# Editing a minibinder against a cysteine-rich domain-containing protein

The target is a cysteine-rich domain-containing protein.

Target sequence: MMAVQNINTLNMYNVKKIVTTCPHCFNTLKNEYPALGGHFEVIHHSQYLQELINNGKLTVQGGEFRGKKITYHDSCYMGRANGIYEAPRDVLTALDADLVELKRCRTTGLCCGAGGAQMFKEDEKGDKRINTERAEEILETDATIVAANCPFCITMLQDGMKAKDKQDDIMVYDLSEMIVKGNNW

Starting binder: ASPIIPFLYPNAPGEAIIVVPPPDDDDPPPIIRIPNPDPPPPNTPVGEAAFRVSEKGLKEVIEEEEDPKKKERLKKALELQREAYEEGRRA

Every structure here, and every gain, loss or lack of change, is a computed estimate rather than a measurement.

1. Q: Suppose the binder carries P39→E and A50→P. Its loop residue P39 grazes target F152, and its helix residue A50 grazes target T21, H45 and S176. Is it predicted to bind more poorly? A: Yes, far more poorly, and no reliable bound arrangement emerges. Proline lacks the backbone NH that a helix needs, so P50 may distort the helix, though either edit could be responsible. The starting binder remains the working design.

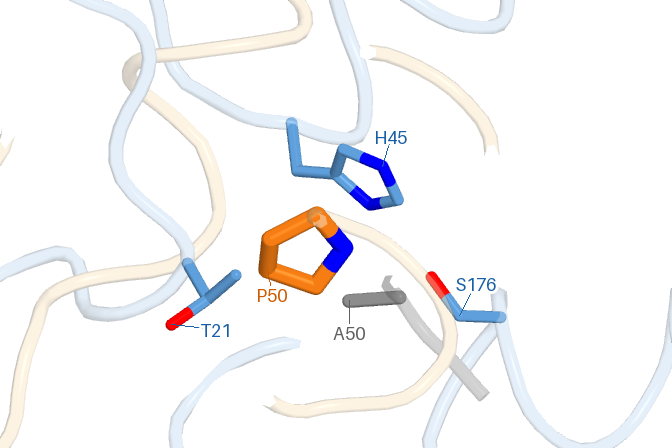
A50→P laid onto the earlier pose, with the old side chain gray, the new one orange and target T21, H45 and S176 blue. Each close-up shows one of several predicted models, with close polar atoms joined by dashes; the text goes by what most predictions agree on, which may be fewer bonds.

2. Q: This mutant has P6→A and A49→L. Binder loop residue P6 touches target V15 and forms a backbone hydrogen bond with target V19, while A49, in the helix, rests against target S176 and E177. True or false: predicted binding changes very little. A: False; it deteriorates, and the binder's placement becomes uncertain. Leucine may crowd a spot sized for alanine, or losing proline may loosen the loop. Neither edit is kept.

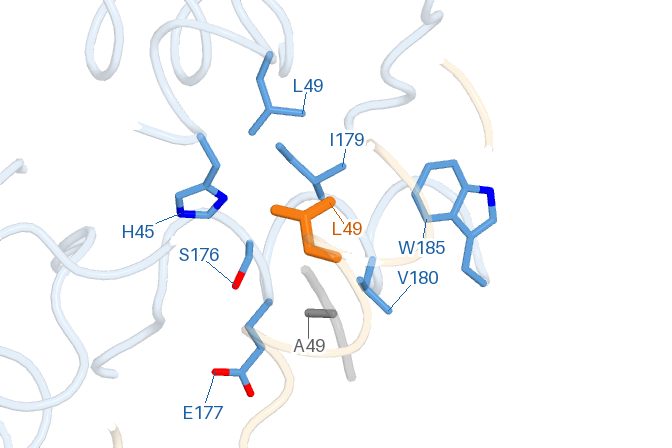
A49→L with nearby target residues, including S176, E177 and V180.

3. Q: Take P35→V and A49→K. The binder's strand residue P35 touches target M2 and hydrogen-bonds through its backbone to target N6, and A49 meets target S176 and E177. Is the mutant expected to hold on more firmly? A: No, much less firmly, with no dependable placement. Any attraction between lysine and target E177 is apparently not enough. Crowding at position 49 is again plausible, but the strand edit may also hurt. Both are dropped.

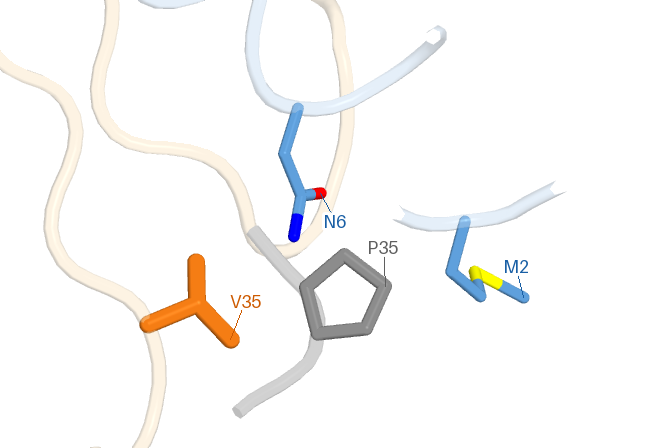
P35→V laid onto the earlier pose, beside target M2 and N6.

4. Q: Suppose the binder's helix gets V53→S and E60→Q. V53 nestles against target L49, I179 and W185, and E60 lies against target K57. Is predicted binding poorer? A: Yes, poorer, and the new contacts cannot be trusted. Small, polar serine is probably a weak substitute for valine on this hydrophobic patch, and glutamine gives up a negative charge beside a lysine. The working design stays.

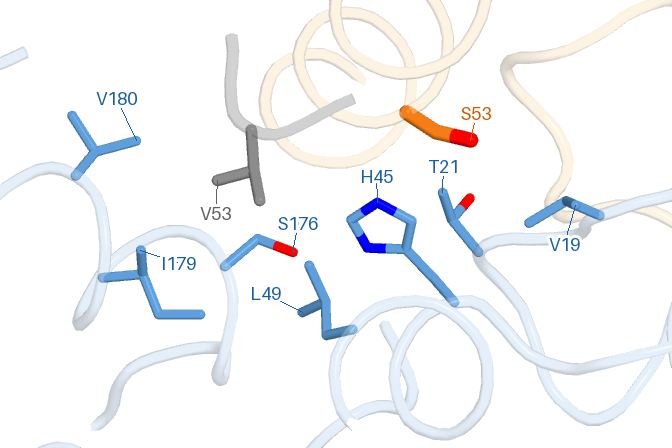
V53→S laid onto the earlier pose, among target residues including H45, L49 and I179.

5. Q: The edits are D38→E and E60→D. Binder loop residue D38 touches and hydrogen-bonds to target H24, and E60 leans on target K57. True or false: modelled binding hardly changes. A: True. The longer E38 touches target H24 and C25 and hydrogen-bonds to target T28. The shorter D60 makes no lasting contact, and binder P37 leaves target C25. Both charges survive, and the gains and losses may cancel. The edits are not adopted.

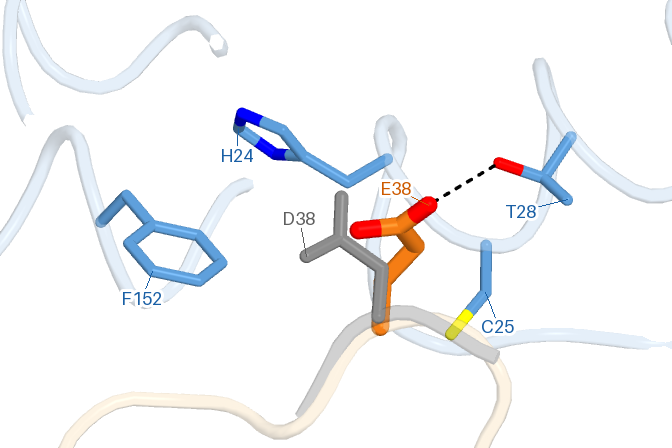
D38→E with target H24, C25, T28 and F152.

6. Q: Consider A49→Q and A50→L, neighbours in the binder's helix. A49 sits on target S176 and E177, while A50 only brushes target T21, H45 and S176. Is the predicted grip firmer? A: No, far weaker, and no convincing complex forms. Two larger side chains may keep the helix from seating, but this mutant alone cannot say which matters. Neither is retained.

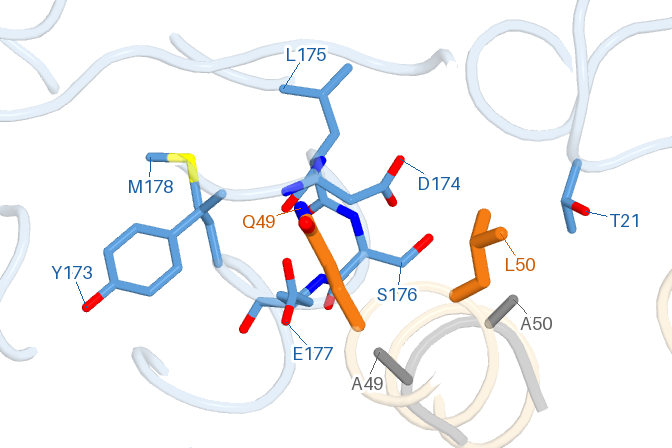
A49→Q and A50→L laid onto the earlier pose, near target residues including T21, D174, S176 and E177.

7. Q: Suppose A50→L comes with P45→V instead. Binder P45, early in the helix, touches target E177, and A50 skims target T21, H45 and S176. Is a poorer binder expected? A: No, one about as good as before. V45 keeps the contact with target E177, L50 presses on the three residues that alanine skims, and binder P40 gains target F152. Leucine can evidently fit at position 50, which makes A49→Q the likelier culprit in mutant 6. The working design is unchanged.

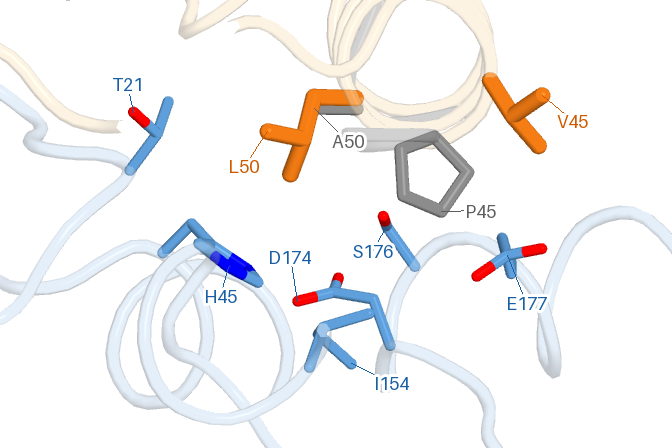
A50→L and P45→V with target residues including T21, H45, S176 and E177.

8. Q: Here the edits are L8→A and E64→D. Binder loop residue L8 shares a backbone hydrogen bond with target V19, and helix residue E64 touches target K57 and forms a salt bridge with it. True or false: computed binding changes very little. A: True. A8 has no stable contact, but D64 keeps the salt bridge and binder V53 gains target L58. The charge at position 64 seems to matter more than the length. Neither edit carries forward.

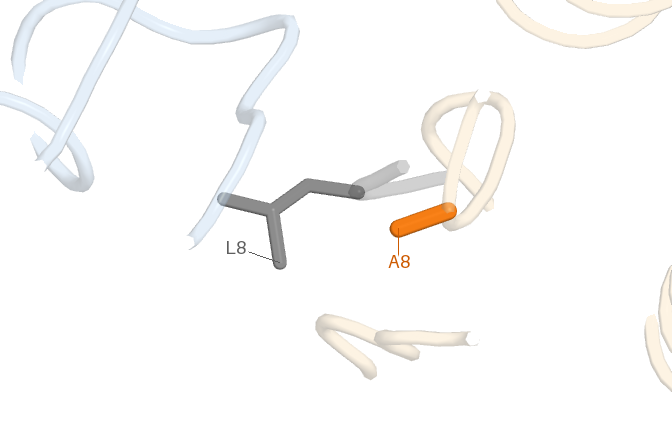
L8→A, with the old binder laid onto the new pose and no target residue close enough to draw.

9. Q: Take I34→M, N36→D and A50→E together. The binder's strand residue I34 rests on target N6 and T9, loop residue N36 grazes target C25, and A50 grazes target T21, H45 and S176. Is a firmer hold predicted? A: No, a looser one, with no clear placement. Glutamate at position 50 may be repelled by the nearby acid, target D174, but the three edits cannot be separated. All are discarded.

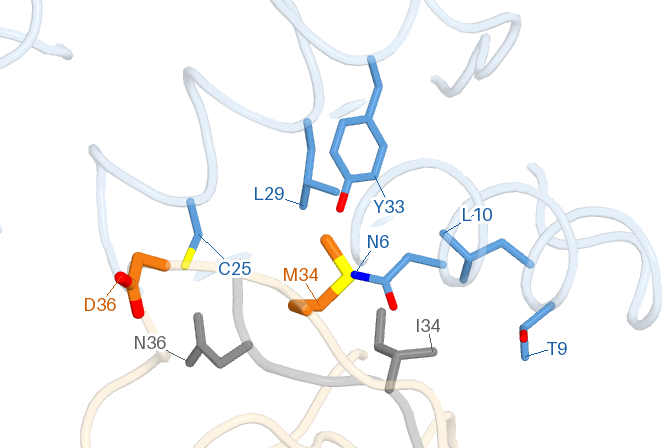
I34→M and N36→D laid onto the earlier pose, near target residues including N6, T9 and C25.

10. Q: Suppose I32→V and A50→M are present. Binder strand residue I32 lies on target Y13, and A50 just reaches target T21, H45 and S176. Is modelled binding poorer? A: No, better. V32 touches target Y13 and V15, and M50 lies against target H45, Y48, L49 and S176. Binder V53 and E60 gain target L58, and E60 hydrogen-bonds to the backbone of target T59. Flexible methionine plausibly fills space that alanine leaves empty, though the credit belongs to the pair. This becomes the working design.

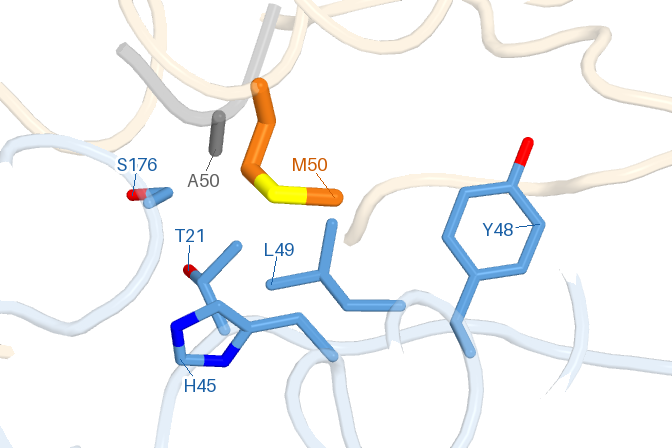
A50→M with target T21, H45, Y48, L49 and S176.

11. Q: This mutant has D38→A and M50→N. Binder D38 now touches target H24 and C25, and M50 covers target H45, Y48, L49 and S176. True or false: predicted binding stays close to that of the working design. A: False; it deteriorates. The binder shifts, with A38 keeping both contacts. N50 touches target T21 and hydrogen-bonds to target H45 and S176, but leaves target Y48 and L49. The new bonds may not repay the lost hydrophobic packing. Both edits are dropped.

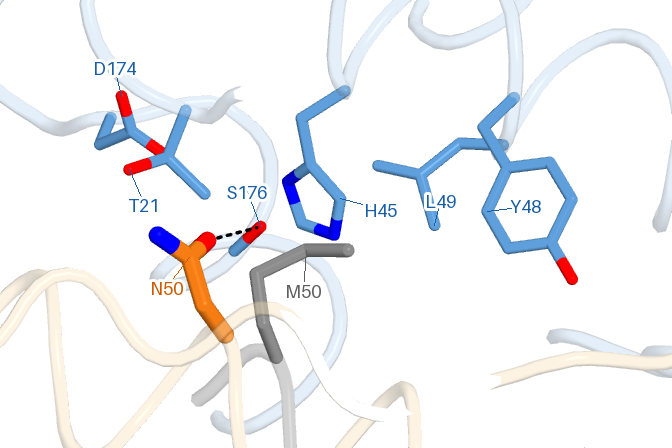
M50→N with target T21, H45, Y48, L49, D174 and S176.

12. Q: Consider P39→A and A49→D. Binder P39 lightly touches target F152, and A49 sits against target S176 and E177. Is the binder expected to hold more tightly? A: No, far less tightly, and it finds no reliable position. Aspartate would put a negative charge beside target E177. Four different replacements of A49 now accompany predicted losses, which suggests a size limit, although none is made alone. The working design stands.

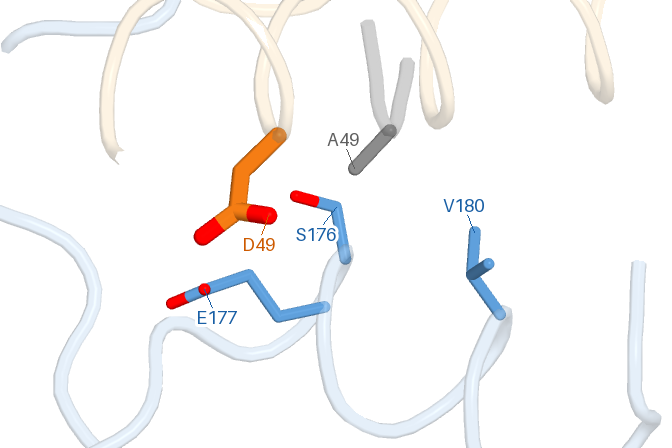
A49→D laid onto the earlier pose, beside target S176, E177 and V180.

13. Q: Suppose the edits are L8→I and E60→M. Binder L8 now touches target V19 and Y48, while E60 touches target L58 and T59 and hydrogen-bonds to the latter. Is predicted binding poorer? A: No, about the same. In a shifted pose, I8 meets target I18, T20, C25 and L29, and its backbone bonds to target V19 and T21. M60 lies on target L52, K57 and L58. Losses along the binder's strand may offset this, as V32 leaves target Y13 and I34 leaves target N6 and T9. Neither edit is kept.

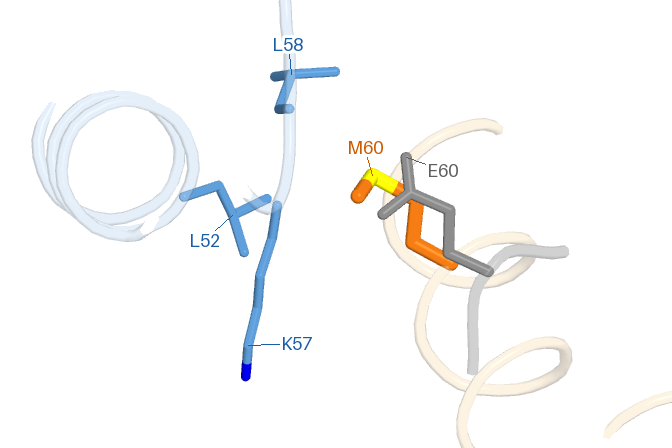
E60→M with target L52, K57 and L58, the old binder laid onto the new pose.

14. Q: The edits are V32→I and N36→I. Binder V32 rests on target Y13 and V15, and N36 brushes target C25. True or false: computed binding barely moves. A: False; it weakens. The binder repositions, putting I32 on target N6, T9 and L10 and I36 on target H24 and C25. Binder I34 loses target T9, and P37 loses target C25, so the isoleucines may displace existing contacts rather than add to them. Both are set aside.

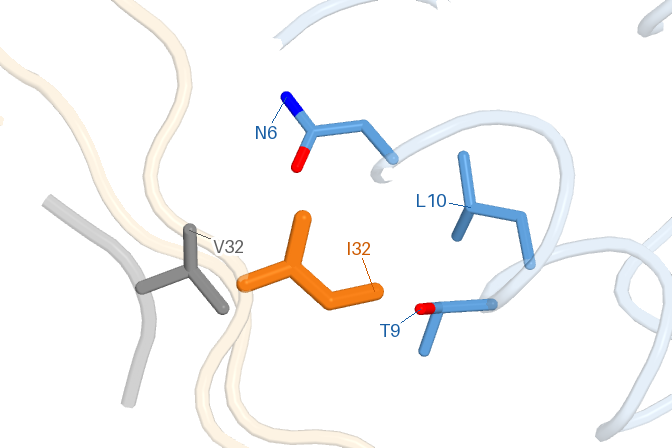
V32→I with target N6, T9 and L10, the old binder laid onto the new pose.

15. Q: Take M50→R and G57→L in the binder's helix. M50 contacts target H45, Y48, L49 and S176, and G57 scarcely reaches target K57 and L58. Is a firmer hold predicted? A: Yes, a firmer one. The pose shifts, and R50 touches target T21 and P151, hydrogen-bonds to the backbone of target N149 and forms a salt bridge with target D174. L57 takes over target Y48 and L49. The edits look complementary: arginine adds polar anchoring while leucine covers the hydrophobic surface that methionine vacates. Both enter the working design.

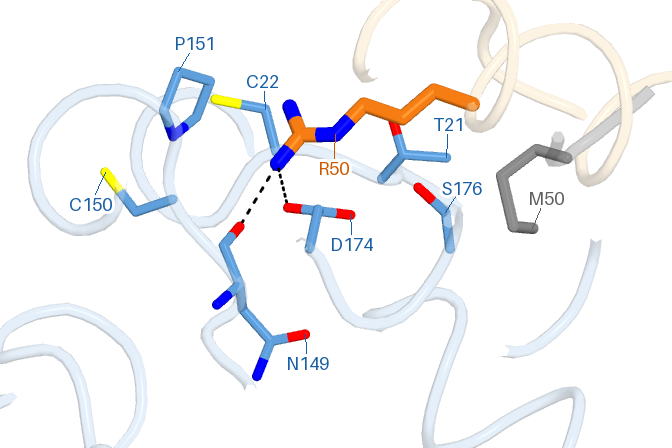
M50→R with target residues including T21, N149, P151 and D174.

16. Q: Suppose the binder's loops receive P3→W, P23→R and D38→G. P3 grazes target K17, P23 has no regular partner, and D38 touches and hydrogen-bonds to target H24. Is a poorer binder expected? A: No, a better one. R23 lies against target Y13 and hydrogen-bonds to the backbone of target M12. W3 only skims target N14, K16, K17 and I18, G38 grazes target C25, and binder P39 gains target C22. Arginine's reach is the most visible explanation, but no edit is isolated. All three join the working design.

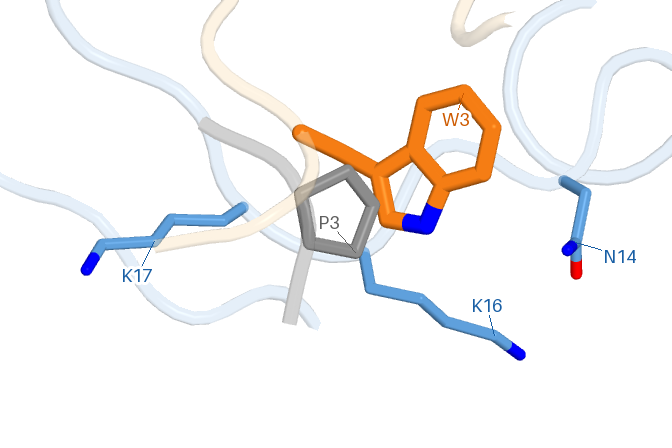
P3→W with target N14, K16 and K17.

17. Q: This mutant has L8→V and R50→M. Binder L8 now lacks a lasting contact, while R50 touches target T21 and bonds to target N149 and D174. True or false: predicted binding changes very little. A: False; it deteriorates. The binder shifts, V8 touches target T20, and M50 returns to target H45, Y48, L49 and S176. Losing arginine's salt bridge and hydrogen bond is a likely cost, though binder I5 also loses its backbone bond to target V19. Neither edit is kept.

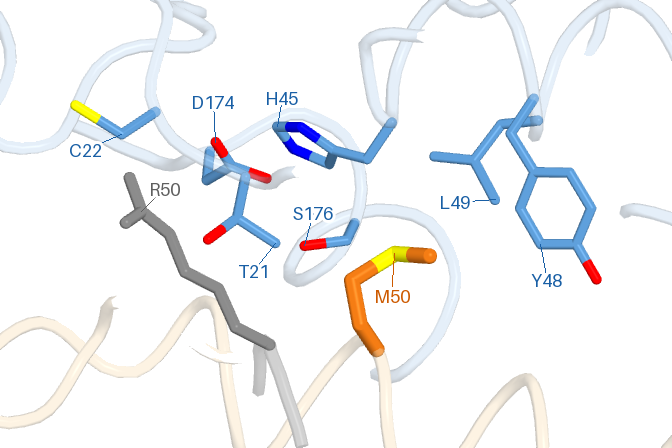
R50→M with target residues including T21, H45, Y48, L49 and D174.

The best design overall is mutant 16, predicted to bind far better than the start. It carries P3→W, P23→R, I32→V, D38→G, A50→R and G57→L.

Final sequence: ASWIIPFLYPNAPGEAIIVVPPRDDDDPPPIVRIPNPGPPPPNTPVGEARFRVSEKLLKEVIEEEEDPKKKERLKKALELQREAYEEGRRA

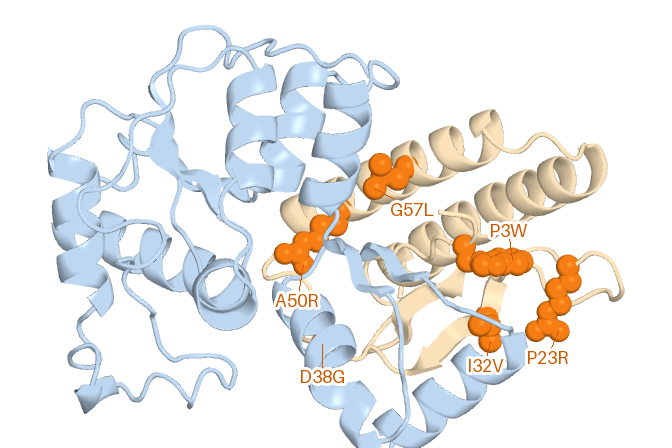
The whole final complex, with the target pale blue, the binder pale orange and the side chains that differ from the start as orange spheres.

For this target, the predictions favor a binder helix that combines a polar anchor with hydrophobic packing. Arginine at position 50 reaches target D174 and the backbone of target N149, paired with leucine at 57 on target Y48 and L49. Small alanine at 49 fits against target S176 and E177, nonpolar valine at 53 meets target H45 and W185, and an acid at 64 pairs with target K57.

Outside the helix, they favor backbone hydrogen bonds from binder I5 and F7 to target V19, and nonpolar strand residues at 32, 34 and 35 along target M2, N6, T9 and Y13. Binder R23 also meets target Y13, and prolines at 39 and 42 cover target F152 and P151.

The predictions argue against anything larger than alanine at binder position 49, serine at 53, and proline, glutamate or asparagine at 50. Because every mutant combines edits, each of these preferences is an inference.